# Tuning a minibinder against a putative villin headpiece domain

The target is a putative villin headpiece domain from Prochlorococcus: MSFKISKIFAIPLIFSSFLFDANNEFNKVNANIKNSPANKNDLDLYHGMGVSFLCNATRKGFDLDFPKTLNVASATFASVVSQKHGGKIIEKKKEQKVDMKQLQFIASLQLVESALQVCPNNVPEKIEKQFKIETERLKKLQGL

The starting minibinder has 69 residues: MSAKSNLAVILALNALWMVRALSQGASDEEIEELKEEYIEKLEKIKKKESEENKKIIDEVISAIKKIGD

Structure prediction before any mutation:
Amino acid sequence: MSFKISKIFAIPLIFSSFLFDANNEFNKVNANIKNSPANKNDLDLYHGMGVSFLCNATRKGFDLDFPKTLNVASATFASVVSQKHGGKIIEKKKEQKVDMKQLQFIASLQLVESALQVCPNNVPEKIEKQFKIETERLKKLQGL
Amino acid sequence: MSAKSNLAVILALNALWMVRALSQGASDEEIEELKEEYIEKLEKIKKKESEENKKIIDEVISAIKKIGD
């Protein structure tokens, strides 16, 4: 994962207008679940589950809509971190709280990045172009 | 498929991995509560769906019921 979550806190979320409108109410749970900060292994697990879901649902022959599936996958990643881990992430012993919009935004970029490696033919050209625009914008804001 | 019916199937498939992700390290009781909650959500969205999509949603419900076994 090339982007640090802490560096996106103040960045405007242009990409969110396409990807943020997932049904957050559907993902809410009332059940008691563990509430400790998410570590790298947790995040890698949820990311991998999201990539598998995204690539399989949008594969040729099944043809679920890629933008909608991406929106649901990124919202679910953010929802798991929010509800299971209190919106807290720990990396190299540094704990950070990240809100749900920021989690969904960065998760969507990471999911598209992985989909381009795992299932490149599933990714619409428009989504790939938007991914490149947003990642270049983030690199400029981070001085990379 | 229409954009609307695709969304219901997408949400159903999402429910399966959502339950699996949330149940990591959870007790049997917590897993059963999660399963019941998501099955209820799926039953609600199923009511408005085509017979084809109902069959897909029912398959997902069956898969959710097996989580934690």

The binder's first helix lies along a largely hydrophobic target surface that includes Phe53, Val72, Thr76 and Val80. Its second helix meets target Phe26 and the loop that follows.

All structures here are computed, and every verdict on binding comes from a prediction about the interface, with nothing measured. Each variant is built from, and compared with, the best design so far, called the template.

## 1. Q24M, Y38H and K41Y

Binder loop residue Gln24 touches target Leu45 and Lys84. On helix 2, Tyr38 and Lys41 rest against target Phe26 and hydrogen-bond to the nearby target backbone. Would this variant be preferred over the template?

No, the template is predicted to bind better. The variant cannot be placed reliably, but shorter histidine and bulky tyrosine may fail to reproduce those hydrogen bonds.

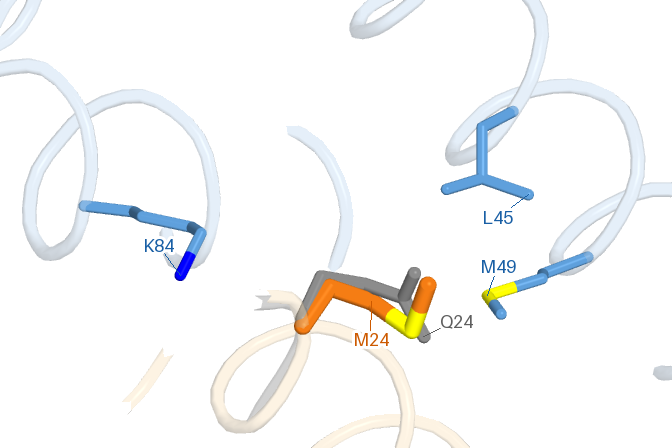
Q24M is shown with the old side chain in gray, the new one in orange, and target Leu45, Met49 and Lys84 in blue. Dashes in these pictures mark polar contacts in a single prediction; the text counts only contacts that most of the models share.

## 2. K4Y, Q24E and K41V

Lys4, early in binder helix 1, grazes target Lys68. Gln24 meets target Leu45, and Lys41 bonds to the backbone of target Phe26 and Lys28. How would you characterise the impact on the bound state?

It is predicted to be greatly destabilised, with no dependable pose. Valine's side chain cannot donate hydrogen bonds, which may be part of the cost.

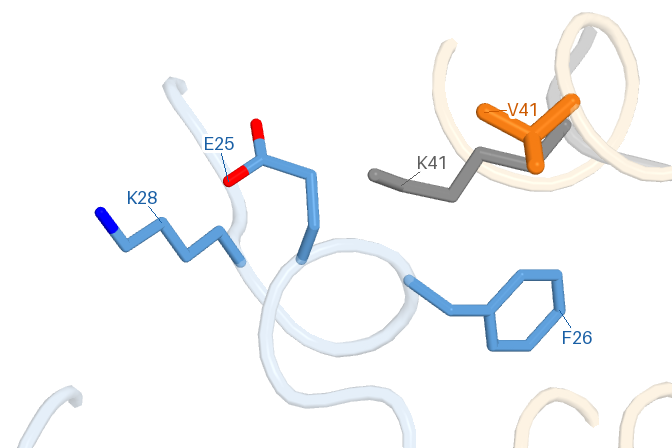
K41V appears beside target Glu25, Phe26 and Lys28, with the variant laid onto the template's pose.

## 3. M1W and E37W

The binder's terminal Met1 makes no lasting contact, while Glu37 on helix 2 hydrogen-bonds to the backbone of target Asn30 and Ala31. What are two tryptophans likely to do to binding?

They are predicted to diminish it. The new contacts are uncertain, but a carboxylate suits exposed backbone amides, and tryptophan probably cannot take its place.

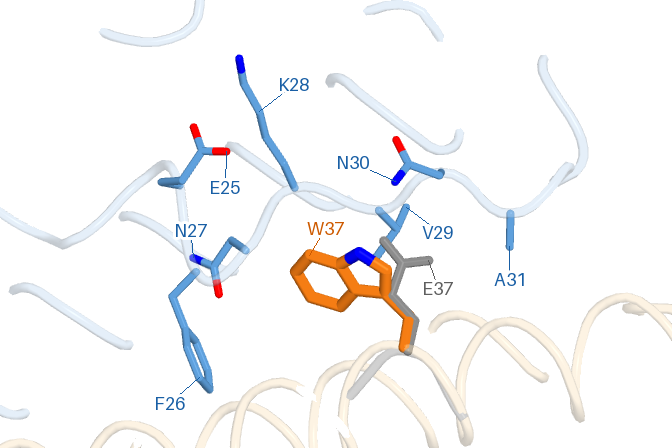
E37W is overlaid on the template's pose, beside target residues Glu25 through Ala31.

## 4. M1L, V9M and L22E

Binder Met1 has no steady partner. On helix 1, Val9 touches target Leu64, and Leu22 sits against target Val29 and Val80. Might this variant bind more poorly?

Yes, much poorer binding is expected, and no clear arrangement emerges. Placing a charge between two target valines is a plausible cause, though L22E is not tested alone.

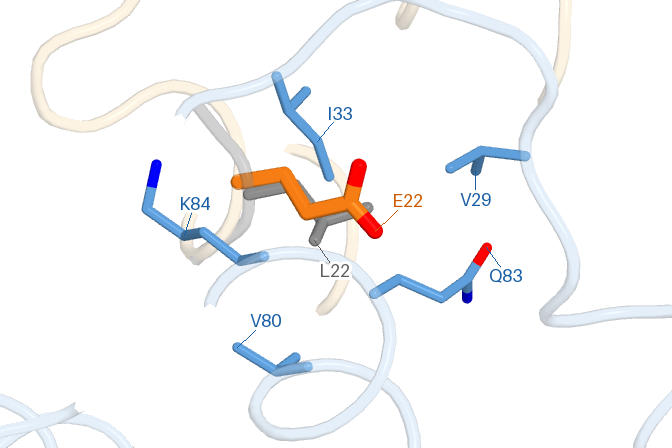
L22E is overlaid on the template's pose, near target Val29, Ile33, Val80 and Lys84.

## 5. L11F and M18Q

Along helix 1, Leu11 contacts target Phe26 and Val72, while Met18 lies across target Asn27, Thr76, Ser79 and Val80. Would you classify this variant as affinity-enhancing, affinity-reducing or neutral?

It is predicted to be affinity-reducing. Without a reliable pose, crowding by phenylalanine and the polarity of glutamine both remain possible explanations.

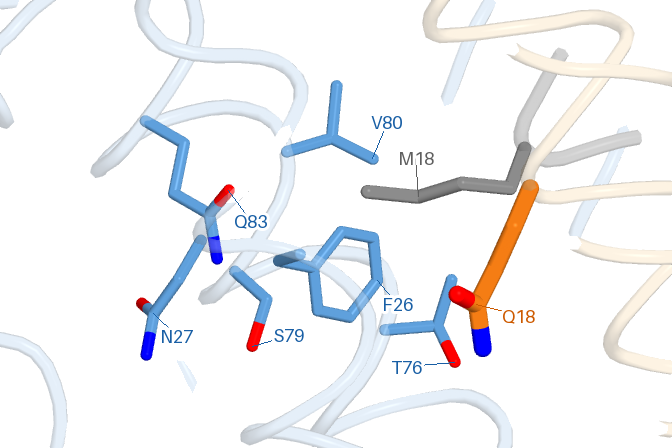
M18Q is shown among target Asn27, Thr76, Ser79 and Val80.

## 6. I10V and M18I

Ile10 on helix 1 nestles among target Leu64, Lys68, Thr69 and Val72. Two turns along, Met18 reaches target Thr76 and Val80. Would this variant be preferred for engaging the target?

No, the template should bind far better, according to the prediction. The variant's placement is unresolved. Both edits keep a hydrophobic side chain but shorten its reach, suggesting that shape matters too.

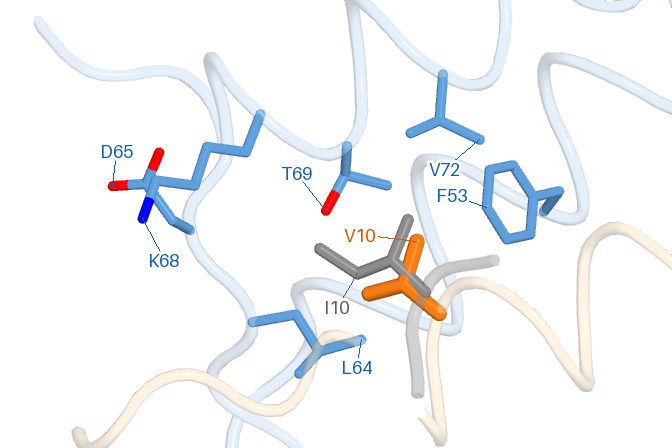
I10V is shown with target Leu64, Lys68, Thr69 and Val72.

## 7. A15S and E33Q

Ala15 on helix 1 rests on target Phe26, and Glu33 on helix 2 just brushes target Ala31 and Asn32. How would you characterise the effect on the bound state?

It is predicted to be strongly stabilised, and this variant becomes the template. Ser15 only grazes target Phe26, while Gln33 keeps the same light contacts. Binder Trp17 gains target Tyr46, and binder Asn14 loses its hydrogen bond to target Asn27. These changes do not explain so large a gain, and neither edit can be credited alone.

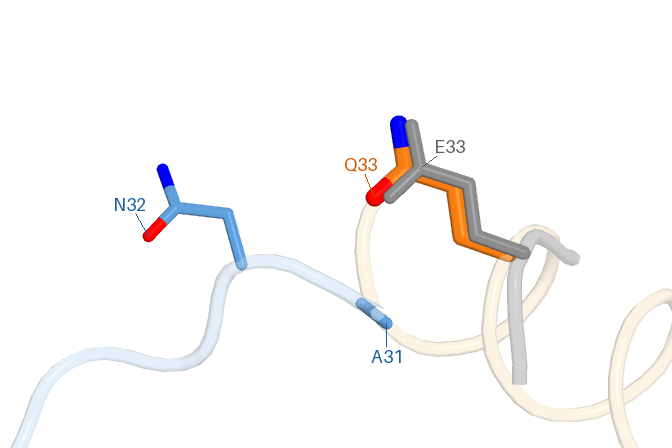
E33Q is shown beside target Ala31 and Asn32.

## 8. Q24K and E30D

Binder Gln24 touches target Leu45 and bonds through its backbone to target Lys84. Glu30 on helix 2 skims the target loop around Asn32. What is this pair likely to do to binding?

It is expected to diminish it sharply. Lys24 keeps both contacts and Asp30 settles against target Asn32, but binder Leu11, Trp17 and Leu34 lose some packing. Repulsion between the new lysine and target Lys84 may contribute.

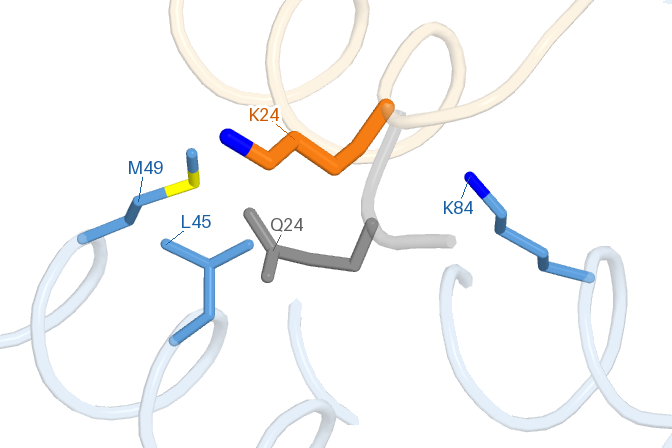
Q24K is shown with target Leu45, Met49 and Lys84.

## 9. L13I, M18F and L22V

On helix 1, Leu13 meets target Phe53 and Phe62, Met18 meets target Asn27, Thr76 and Val80, and Leu22 meets target Ile33, Val80 and Lys84. Might poorer binding be expected?

Yes, far poorer binding is predicted, and the binder shifts. Ile13 keeps its partners, Phe18 trades target Asn27 for Ser79, and Val22 retains only its backbone hydrogen bond. A rigid ring and a shortened side chain may together unseat the helix.

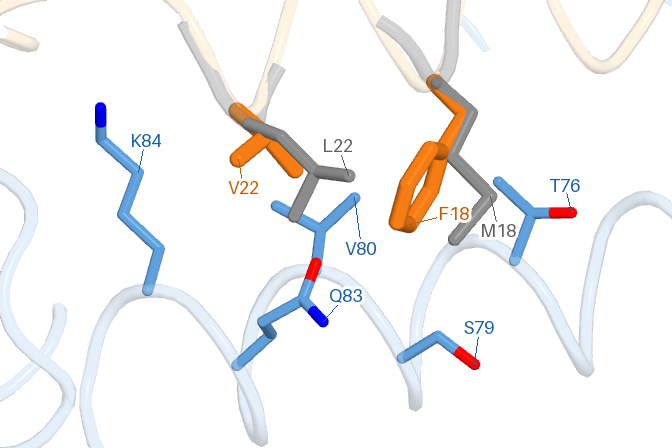
M18F and L22V appear near target Thr76, Val80 and Lys84, with the old binder laid onto the new pose.

## 10. E30H, E37D and I45S

Along helix 2, Glu30 skims target Asn32, Glu37 bonds to the target loop's backbone, and Ile45 leans on target Phe26. Is this variant affinity-enhancing, affinity-reducing or neutral?

It is computed to be strongly affinity-reducing, with no trustworthy pose. Aspartate may be too short to reach the backbone, and serine probably leaves the target's ring less covered.

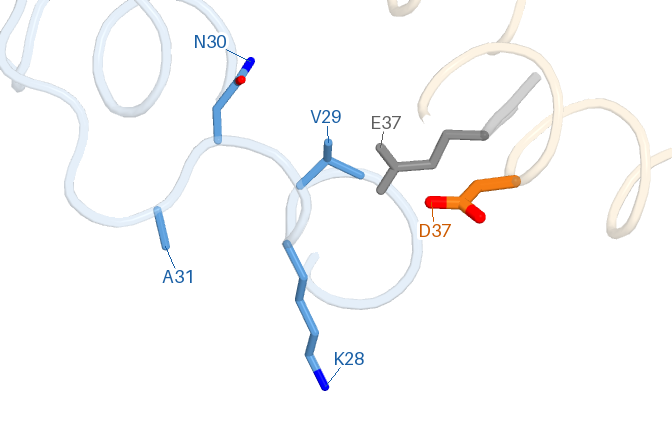
E37D is shown beside target Lys28, Val29, Asn30 and Ala31.

## 11. L22S, L34K and K41L

Binder Leu22 and Leu34, one on each contacting helix, both touch target Ile33, while binder Lys41 bonds to the backbone of target Phe26 and Lys28. Would this variant be preferred over the template?

No, the template is predicted to bind much better. The new contacts cannot be assigned, but the edits put polar groups at hydrophobic contacts and remove a hydrogen-bond donor, any of which could hurt.

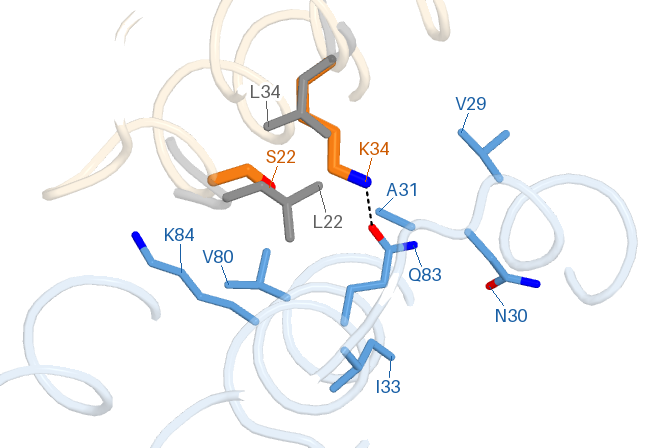
L22S and L34K are shown with target Val29, Ala31, Ile33 and Val80.

## 12. A3V, K4M and L22M

At the start of helix 1, Ala3 grazes target Lys68 and binder Lys4 has no lasting contact. At its far end, Leu22 touches target Ile33, Val80 and Lys84. How would you describe the impact on the bound state?

The modelled bound state is stabilised, and all three edits enter the template. Val3 and Met4 add no contacts, while Met22 keeps leucine's partners and also reaches target Gln83. Binder Tyr38 gains packing with target Asn27, and binder Ile10 loses target Thr69. Methionine's longer, flexible chain may help, though its effect is not isolated.

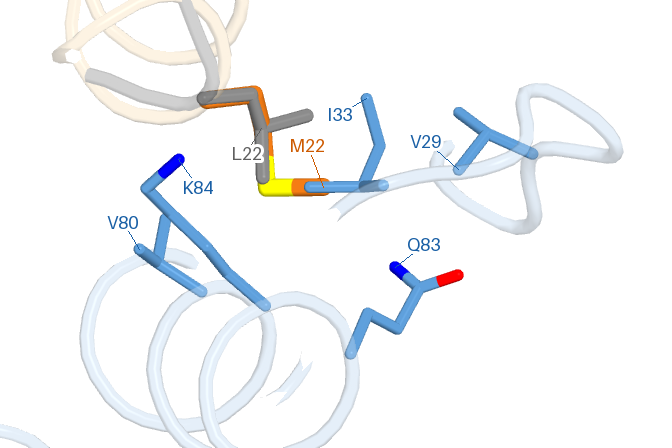
L22M is shown among target Ile33, Val80, Gln83 and Lys84.

## 13. M22L and Q24K

Binder Met22 spans target Ile33, Val80, Gln83 and Lys84, and Gln24 in the following loop touches target Leu45. What are these edits likely to do to binding?

They are predicted to weaken it greatly. Both backbone bonds to target Lys84 survive and Lys24 still meets target Leu45, but Leu22 now packs only against target Ile33. Since leucine served in earlier templates, the added positive charge may compound the lost packing.

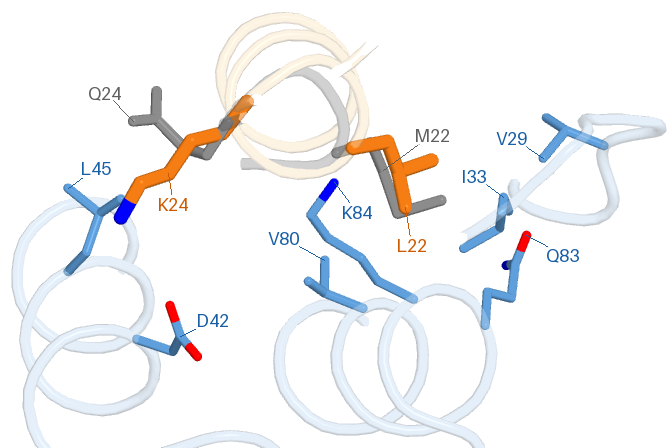
M22L and Q24K are shown with target Ile33, Leu45, Val80 and Lys84.

## 14. M18I and M22L

These binder methionines sit a turn apart and share target Val80, with Met18 also touching target Asn27 and Thr76. Might this variant bind more poorly?

Yes, much poorer binding is expected. Ile18 keeps the same partners, but Leu22 stops packing against target Gln83 and Lys84, and binder Leu7, Trp17 and Tyr38 also lose contacts. Branched side chains may fit this surface less closely than methionine.

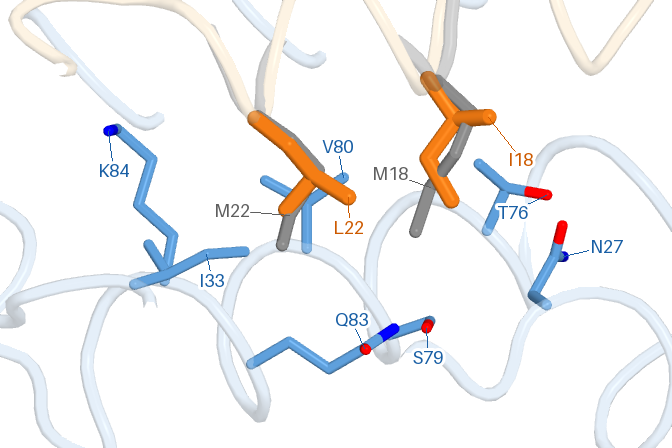
M22L and M18I are shown with target Asn27, Thr76, Val80 and Gln83.

## 15. R20Y, M22Q and Y38L

On helix 1, Arg20 touches target Met49 and Met22 covers target Ile33 and Val80. Tyr38 on helix 2 lies against target Phe26 and Val29 and hydrogen-bonds to target Asn27. Would you call this variant affinity-enhancing, affinity-reducing or neutral?

The prediction is strongly affinity-reducing, and the pose is uncertain. Losing the hydroxyl of Tyr38 and making position 22 polar are both plausible costs.

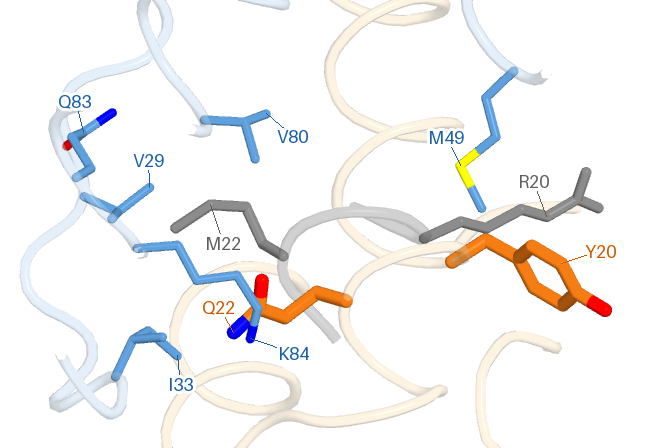
M22Q and R20Y are overlaid on the template's pose, near target Ile33, Met49 and Val80.

## 16. M18R, R20A and L34F

Binder Met18 contacts target Asn27, Thr76 and Val80, and Arg20 touches target Met49. On helix 2, Leu34 meets target Val29 and Ala31. Would this variant be preferred for engaging the target?

No, the template is expected to bind far better. Arg18 gains a hydrogen bond to target Ser79 but leaves Val80, Ala20 hardly reaches target Met49, and Phe34 moves to target Ile33. Binder Glu37 also loses its bond to target Ala31. The new hydrogen bond seems unable to repay these losses.

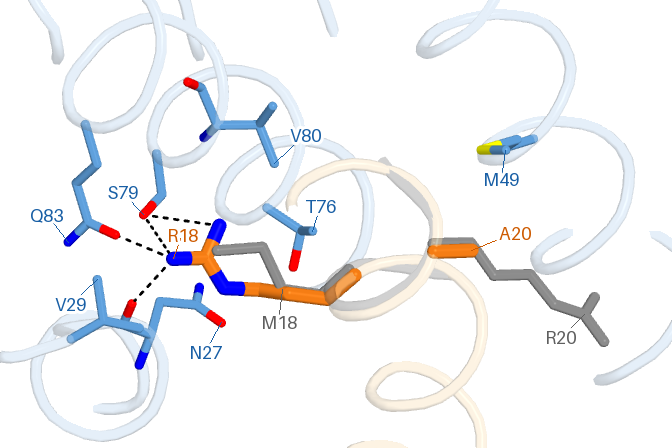
M18R and R20A are shown with target Met49, Thr76, Ser79 and Val80.

## What this target wants from a binder

The best design is variant 12, which carries A3V, K4M, A15S, L22M and E33Q and is predicted to bind far better than the start: MSVMSNLAVILALNSLWMVRAMSQGASDEEIEQLKEEYIEKLEKIKKKESEENKKIIDEVISAIKKIGD

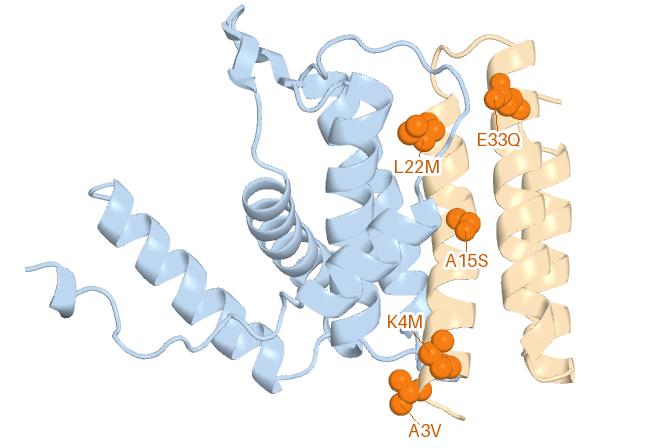
The final complex shows the target in pale blue and the binder in pale orange, with side chains that differ from the start as orange spheres.

The predictions favor a mostly hydrophobic face on binder helix 1, formed by Ile10, Leu11, Leu13 and Trp17, with Asn14 hydrogen-bonding to target Thr76. Binder Asn14 and Trp17 are never edited, so their importance is inferred from contacts alone. Flexible, unbranched methionine is favored at positions 18 and 22, and every variant that replaces Met18 fares worse.

On helix 2, the favored designs hold the target's backbone with the carboxylate of Glu37, the hydroxyl of Tyr38 and the amine of Lys41. Binder Leu34 rests on the target loop, while binder Tyr38, Leu42 and Ile45 surround target Phe26. Binder Ser15 and Gln33 are favored as a pair, for reasons the contacts leave open.

Because edits always come in groups, advice about any single position is tentative. Overall, the predictions favor keeping binder Gln24, avoiding polar or charged side chains at positions 18 and 22, and preserving both the reach and the hydrogen-bonding groups at positions 37, 38 and 41.